Student: The target is a DUF4240 domain-containing protein from an unclassified Streptomyces: MDTDTFWHLVDTARATDAPLHEALSDLLAAGGTEKILAFHDRFDRLDTAIGRWDIWAAAYLIGGGCSDDRFMDFKAGLIALGQAWYKRAAHCPDSLAEHPDIRHALATGIEEAVFYEEMGYVAPALYGRITGDEDGFYPALDHYRAQHGETDGPSHDMGEDFDFDDAQEMHRRLPHLAALYLKGMQQ

The starting nanobody is: EVQLVESGGRLVRTGGSLRLSCAASGRTDSVSVMGWFRQAPGKEREVVAAIFPALGSTWHADFVKGRFTISRDNAKNTVYLQMNSLKPEDTAVYYCAAQGGFRLRPDEFTYWGQGTQVTVSS

Here is the predicted structure of the unmutated complex.
């Protein structure tokens, strides 16, 4: 699935009044298993592209810590924000400090911004519902990739690592997010 | 409860290639990162490369970028280190290690293999 088609589906689903993962599932259901696999192949490419230490550090600040499983949910959540915010966060994750969802979560203290587990499961869950075999999803995805000449995934360059528990390093790398989440530690 | 067994260390000539293997067994569902470390004579143990299986992400130290590649076989629960363009300074004992956290410091890793010797001759 090309990037423009992928983001059109996401942006169309975001424009509905339904939960995004449900709206995406409905849009993909009409296309059969090939469209489901094509969608998830693009999803994985966008997910891998933001698999960086600075993105994880942003998730660590926003989530009050972040395991690898939680980081998967955070990256899925960045994709769910739509193309404009995905590109902005991928370029500069500190820019998330300006996102309305971040301000709302901080003001209410109730909901964790960005993290979106269900977004990561749209394709495998829908595949399982249509075929009766969710366990068949990843083998089918591997086959899809082989047919389309995609034998290797995108680059996994995580960038420069740093200590997420070092408040001065976090203020240096992510100054606006750190100011919001690390109160009393200002640069 | 995680057992790690390295293999593939041997003598190779400068410019040669070698693949190390690390077979993992036990409660591997608790492992967030697997990595390769090395310890040269008279030096401290240092991280060479790491893989986060759930994320599909890899990391390589600057001194091996472009020469070494970490990879994983999900079906066999085995991690590999492909070592190309080997130099005499790559001579070390290579260790496979695993942890439930994410920091790539030796003291954060709880499970270690016995090590496998790699020797690079001129």
């Amino acid at each position: 699935m090309d990037t423009d088609t992928f983001w059109h589906l996401v942006d169309t689903a975001r424009a509905t009044d339904a939960p995004l993962h449900e709206a995406l599932s409905d849009l993909l259901a009409a296309g059969g298993t090939e469209k489901i696999l094509a969608f998830h192949d693009r999803f994985d490419r966008l997910d891998t592209a933001i698999g960086r230490w600075d993105i994880w550090a942003a998730a660590y600040l926003i989530g009050g810590g972040c395991s690898d499983d939680r980081f998967m949910d955070f990256k899925a959540g960045l994709i769910a924000l739509g193309q404009a915010w995905y590109k902005r966060a991928a370029h500069c994750p500190d820019s998330l400090a300006e996102h309305p969802d971040i301000r709302h979560a901080l003001a209410t203290g109730i909901e964790e911004a960005v993290f979106y587990e269900e977004m990561g499961y749209v394709a495998p869950a829908l595949y399982g519902r249509i075929t009766g075999d969710e366990d068949g999803f990843y083998p089918a995805l591997d086959h899809y990739r082989a047919q389309h000449g995609e034998t290797d995934g995108p680059s996994h360059d995580m960038g420069e690592d740093f200590d997420f528990d070092d408040a001065q390093e976090m203020h240096r790398r992510l100054p606006h997010l750190a100011a919001l989440y690390l109160k009393g530690m200002q640069q | 409860e995680v057992q790690l067994v390295e293999s593939g260390g041997r003598l190779v000539r400068t410019g040669g290639s070698l693949r190390l293997s690390c077979a993992a067994s036990g409660r591997t569902d608790s492992v967030s990162v697997m990595g390769w470390f090395r310890q040269a004579p008279g030096k401290e143990r240092e991280v060479v490369a790491a893989i986060f299986p759930a994320l599909g992400s890899t990391w390589h130290a600057d001194f091996v970028k472009g020469r070494f590649t970490i990879s994983r076989d999900n079906a066999k629960n085995t991690v590999y280190l492909q070592m190309n363009s080997l130099k005499p300074e790559d001579t070390a004992v290579y260790y496979c290690a695993a942890q439930g956290g994410f920091r790539l410091r030796p003291d954060e890793f709880t499970y270690w293999g016995q090590g496998t010797q790699v020797t690079v001759s001129s």

Tutor: All structures and binding outcomes here are predictions, with no affinity measurements behind them.

Student: Numbering sequentially along each chain, the first step puts valine in place of the binder's Trp59, in CDR2. What happens?

Tutor: It ranks lower than the start, which remains the running best. A broad aromatic ring gives way to a small branched group, but neither design is placed reliably on the target, so contacts cannot explain the result.

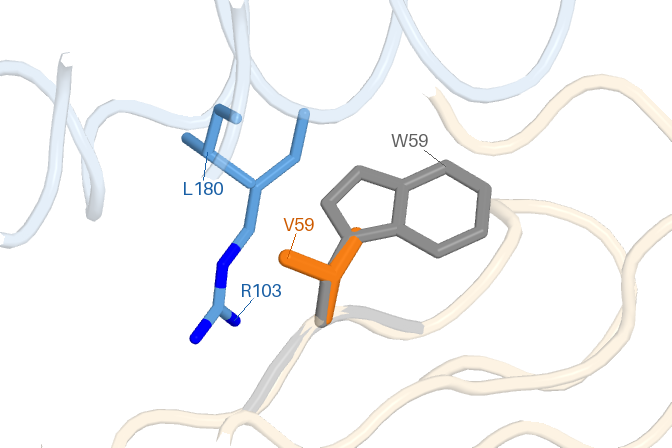
Valine (orange) in place of Trp59 (gray), with the old binder laid onto the new pose and the target's Arg103 and Leu180 in blue. The close-ups each come from a single predicted structure, whose polar contacts are dashed; the discussion ignores those that don't recur across predictions.

Student: What about phenylalanine in place of Arg105, in CDR3?

Tutor: Predicted binding is reduced. The swap trades a positive charge for a hydrophobic ring, and the binder's position stays uncertain.

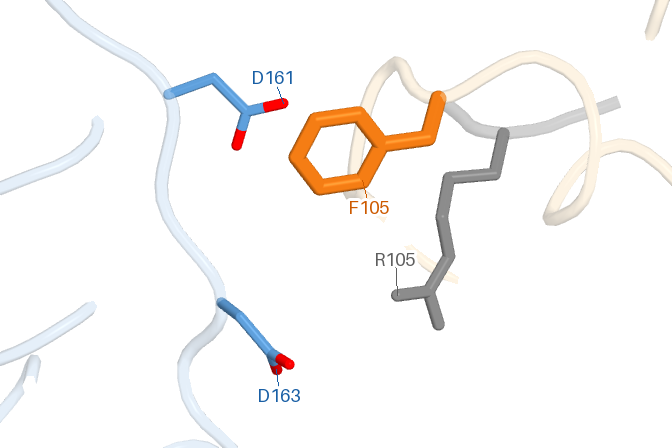
Phenylalanine in place of Arg105, with the target's Asp161 and Asp163.

Student: And lysine in place of Phe102, in the same loop?

Tutor: That is a poorer predicted binder than the start. A flexible, charged chain replaces the ring, with no dependable complex to show why it matters.

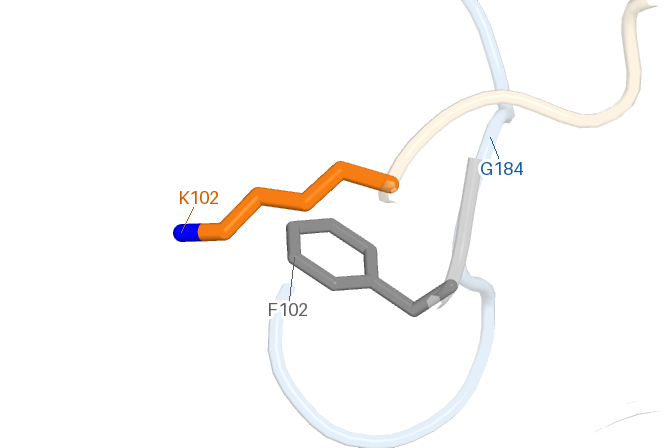
Lysine in place of Phe102, with the old binder laid onto the new pose and the target's Gly184.

Student: How does phenylalanine in place of Ser57, in CDR2, fare?

Tutor: It ranks lower. Aromatic bulk at this small polar position leaves the docking unsettled.

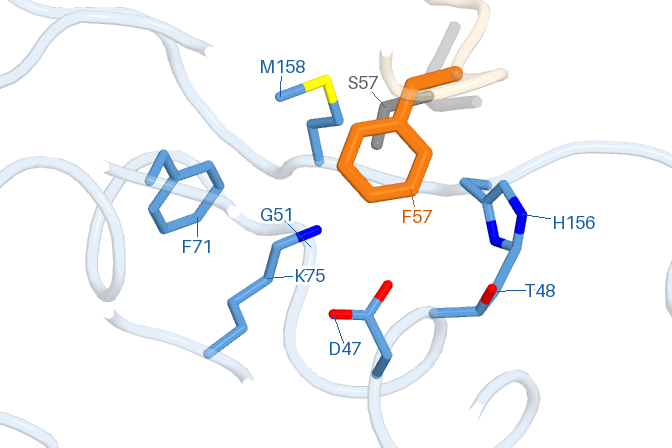
Phenylalanine in place of Ser57, with target residues including Thr48, Gly51 and Met158.

Student: What does valine in place of Leu55, also in CDR2, do?

Tutor: The variant is predicted to bind worse. Valine is still hydrophobic but has less reach, though the model is too unsure to identify a lost contact.

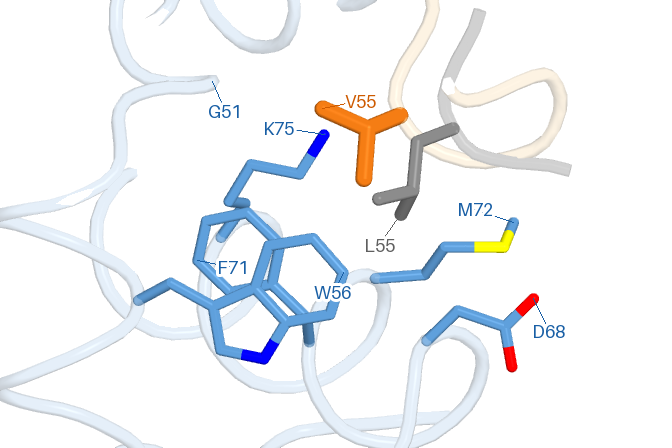
Valine in place of Leu55, with target residues including Trp56, Asp68 and Phe71.

Student: And methionine in place of Phe52, in that loop too?

Tutor: Predicted binding is reduced. A flexible chain replaces a rigid ring, again without a trustworthy pose to interpret. None of the swaps so far is kept.

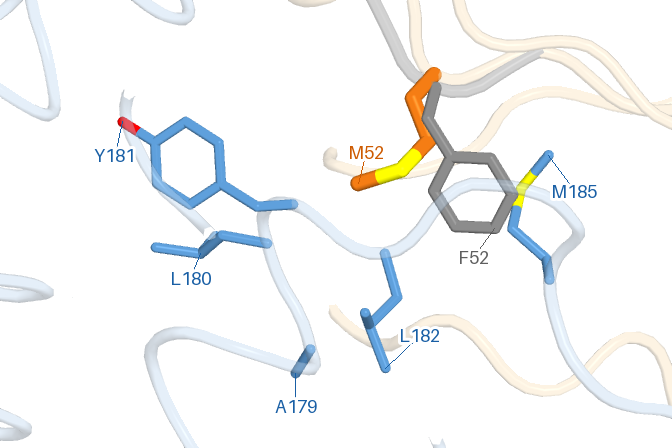
Methionine in place of Phe52, with the old binder laid onto the new pose and target residues including Leu180, Tyr181 and Met185.

Student: What about tyrosine in place of Phe102, in CDR3?

Tutor: It is predicted to bind far better and becomes the running best. The binder now sits in a well-defined position. Tyr102 rests against the target's Trp56 and Phe164, its backbone hydrogen-bonds to target Trp53, and its side chain hydrogen-bonds to the backbone of Phe164. Tyrosine adds only a hydroxyl, so that last bond plausibly fixes the ring among its aromatic neighbours.

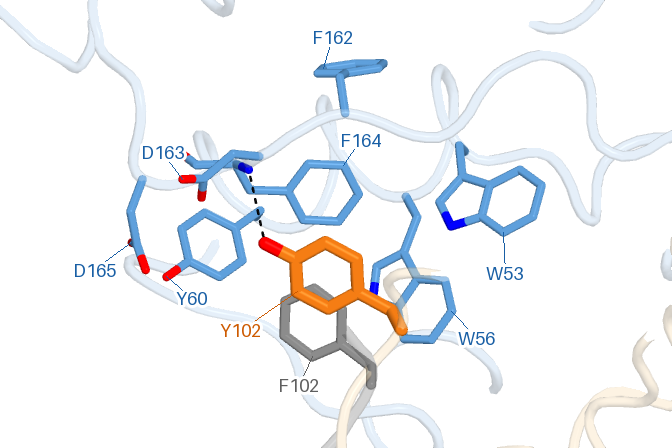
Tyrosine in place of Phe102, with target residues including Trp53, Trp56 and Phe164.

Student: On that design, how does leucine in place of Trp59 fare?

Tutor: It ranks far lower, so tryptophan stays. Trp59 lies against the target's Trp53, and with leucine the binder no longer docks reliably. The broad indole ring probably supplies a surface that a smaller aliphatic group cannot, which also fits the valine result.

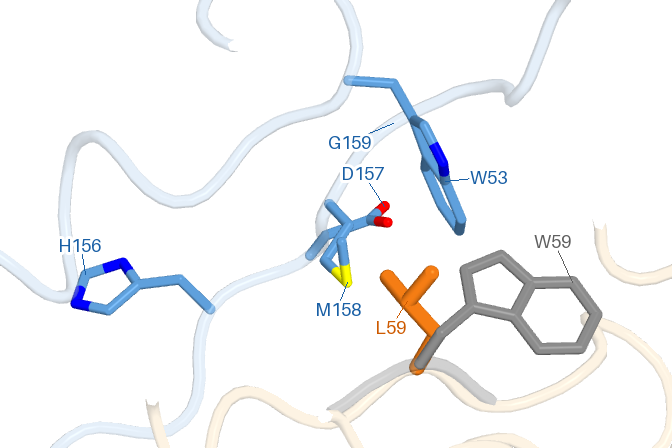
Leucine in place of Trp59, with the variant laid onto the earlier design's pose and target residues including Trp53 and Met158.

Student: And lysine in place of the binder's Arg103, in CDR3?

Tutor: Predicted binding is reduced, and arginine is retained. Arginine forms a salt bridge with the target's Asp161 and leans on that residue and Phe162. Lysine pairs with target Asp163 and Asp165 instead. Backbone hydrogen bonds from binder Tyr102 to target Trp53, and from binder Leu104 to target Asp161, disappear. The same charge with different partners seems to disturb how the loop sits.

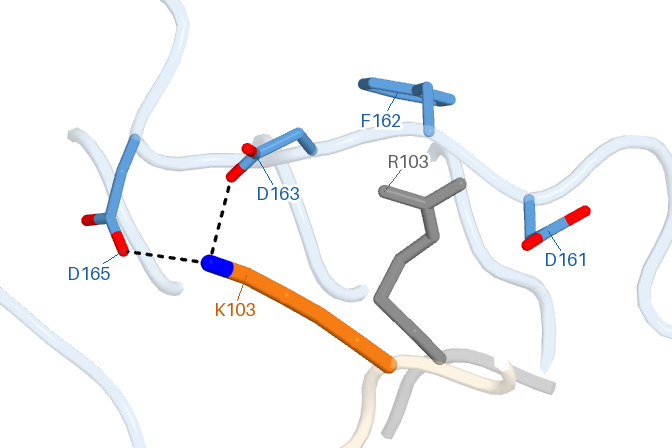
Lysine in place of Arg103, with the target's Asp161, Phe162, Asp163 and Asp165.

Student: What does histidine in place of Ala54, in CDR2, do?

Tutor: Predicted binding is improved, and His54 joins Tyr102 in the running best. Alanine only grazes Asp68, Asp69 and Met72 on a target helix. Histidine presses against Asp68 and hydrogen-bonds to it, so the gain likely comes from a donor long enough to reach that carboxylate.

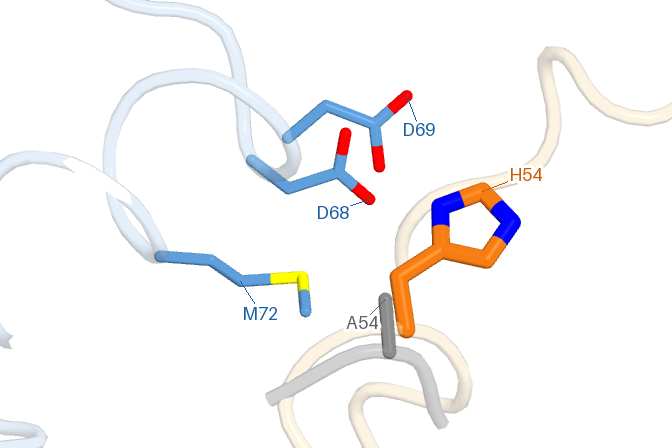
Histidine in place of Ala54, with the target's Asp68, Asp69 and Met72.

Student: The next step puts leucine in place of Arg103. What is the result?

Tutor: It is a far poorer predicted binder and is set aside. In the running best, arginine pairs with the target's Asp161 and lies along Phe162 and Asp163, while leucine hardly meets them. Binder Leu55 also loses its packing with target Asp68, as does Trp59 with target Met158. A short, nonpolar side chain appears ill suited to this acidic loop.

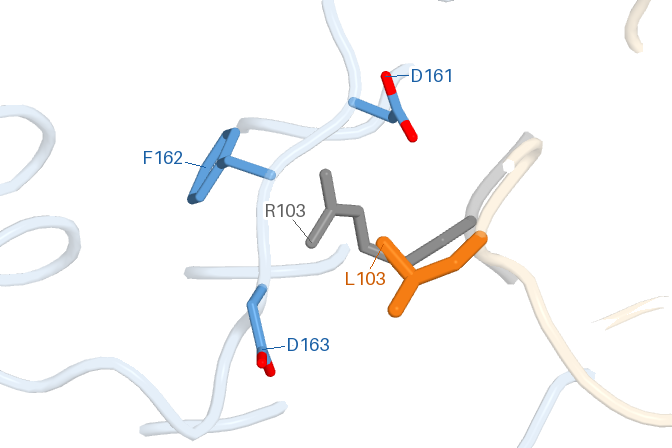
Leucine in place of Arg103, with the target's Asp161, Phe162 and Asp163.

Student: And histidine in place of Arg103?

Tutor: That ranks far lower too, so Arg103 stays. Histidine contacts the same stretch of target, hydrogen-bonding to Asp161 and the backbone of Phe162, but forms no salt bridge. The binder's Ser57 and Trp59 come away from target Met158, and Tyr102 loses its backbone bond to target Trp53. Histidine is mostly neutral, so beside lysine's smaller penalty this suggests that both positive charge and arginine's shape matter.

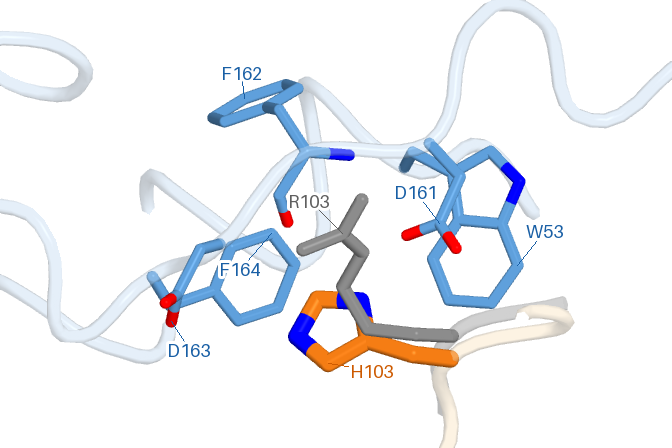
Histidine in place of Arg103, with target residues including Asp161, Phe162 and Asp163.

Student: How about glutamine in place of Thr58, in CDR2?

Tutor: Predicted binding is essentially unchanged, and the running best keeps threonine. It only skims the target's His156 and Met158, and glutamine brushes those and Ser155 just as lightly. Neither seems to contribute much.

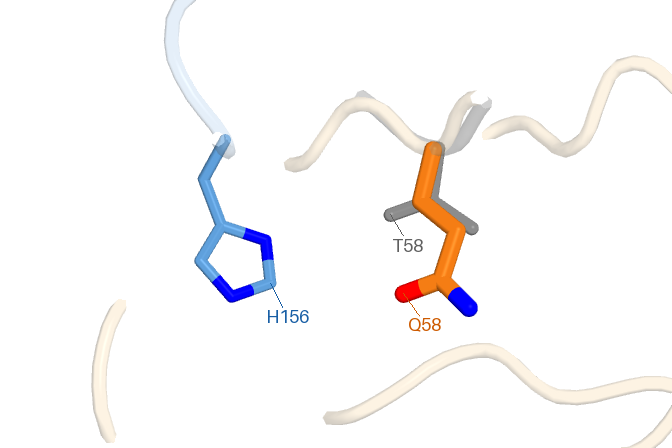
Glutamine in place of Thr58, with the target's His156.

Student: What happens with phenylalanine in place of Tyr102, now that His54 is present?

Tutor: The design is predicted to bind far worse, so tyrosine remains. Phenylalanine still nestles among the target's Trp53, Trp56, Tyr60 and Phe164, but the hydrogen bonds to Trp53 and Phe164 are gone. Next door, binder Arg103 loses its salt bridge to Asp161 and its packing along that target loop. New contacts, from binder Leu55 to target Met72 and from binder Trp59 to target Gly159 and Asp161, do not compensate. The hydroxyl apparently helps hold this part of CDR3 in position.

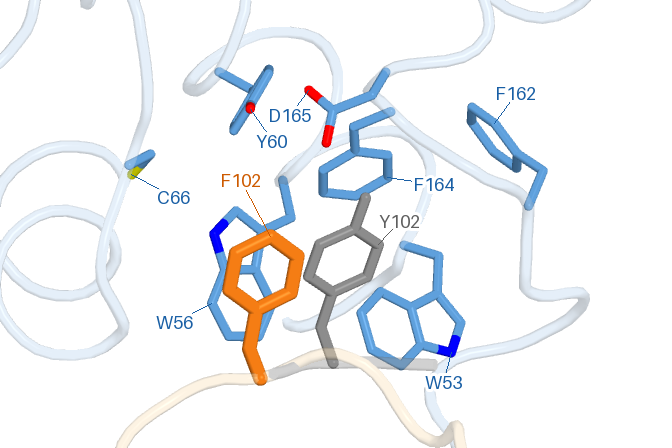
Phenylalanine in place of Tyr102, with target residues including Trp53, Trp56, Tyr60 and Phe164.

Student: And leucine in place of Ser57?

Tutor: It ranks higher and becomes the running best. Serine sits against only the target's Met158, whereas leucine keeps that contact and extends to Thr48 and Gly51. The added nonpolar surface probably fills the space more fully. Phenylalanine here ranks lower, perhaps because of its shape, but that swap is made in a design lacking Tyr102 and His54, so the comparison is indirect.

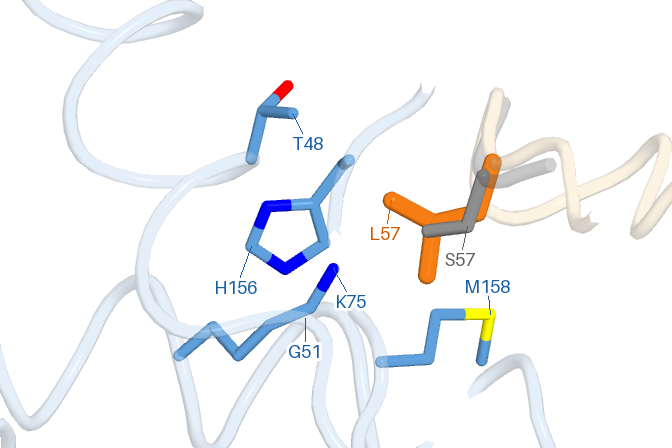
Leucine in place of Ser57, with target residues including Thr48, Gly51 and Met158.

Student: Which design is best overall?

Tutor: The one carrying His54, Leu57 and Tyr102, which ranks far higher than the start and has a confidently modelled interface: EVQLVESGGRLVRTGGSLRLSCAASGRTDSVSVMGWFRQAPGKEREVVAAIFPHLGLTWHADFVKGRFTISRDNAKNTVYLQMNSLKPEDTAVYYCAAQGGYRLRPDEFTYWGQGTQVTVSS

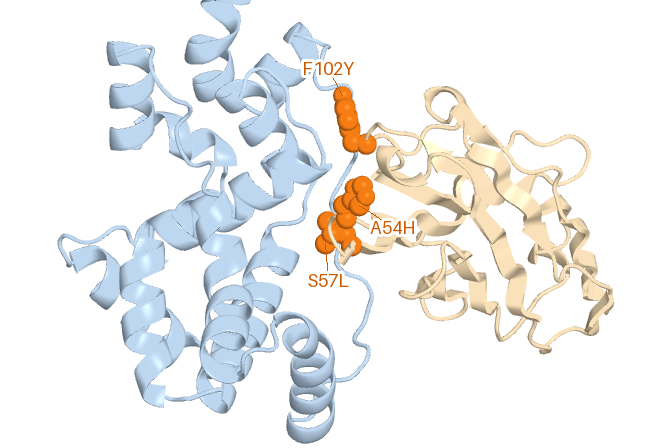
The whole final complex, with the target pale blue, the binder pale orange, and the side chains of His54, Leu57 and Tyr102 as orange spheres.

Student: So what does this target want from a binder?

Tutor: The predictions favor covering its aromatic patch while giving the nearby aspartates polar partners. In CDR3, that means tyrosine at 102, to pack against target Trp56 and Phe164 and bond to the latter's backbone, and arginine at 103, to pair with target Asp161. Binder Leu104 supports them by touching target Trp53 and bonding to Asp161 through its backbone.

In CDR2, they favor tryptophan at 59 against target Trp53 and Met158, a hydrogen-bonding histidine at 54 for Asp68, and leucine at 57 beside Thr48, Gly51 and Met158. The binder's Phe52 and Leu55 add hydrophobic packing around target Trp56, though their swaps come only from designs with uncertain poses. Position 58 tolerates threonine or glutamine.

The swaps to avoid most are those that remove the hydroxyl at 102, the charge at 103 or the large ring at 59. Even lysine at 103, which keeps the charge, reduces predicted binding.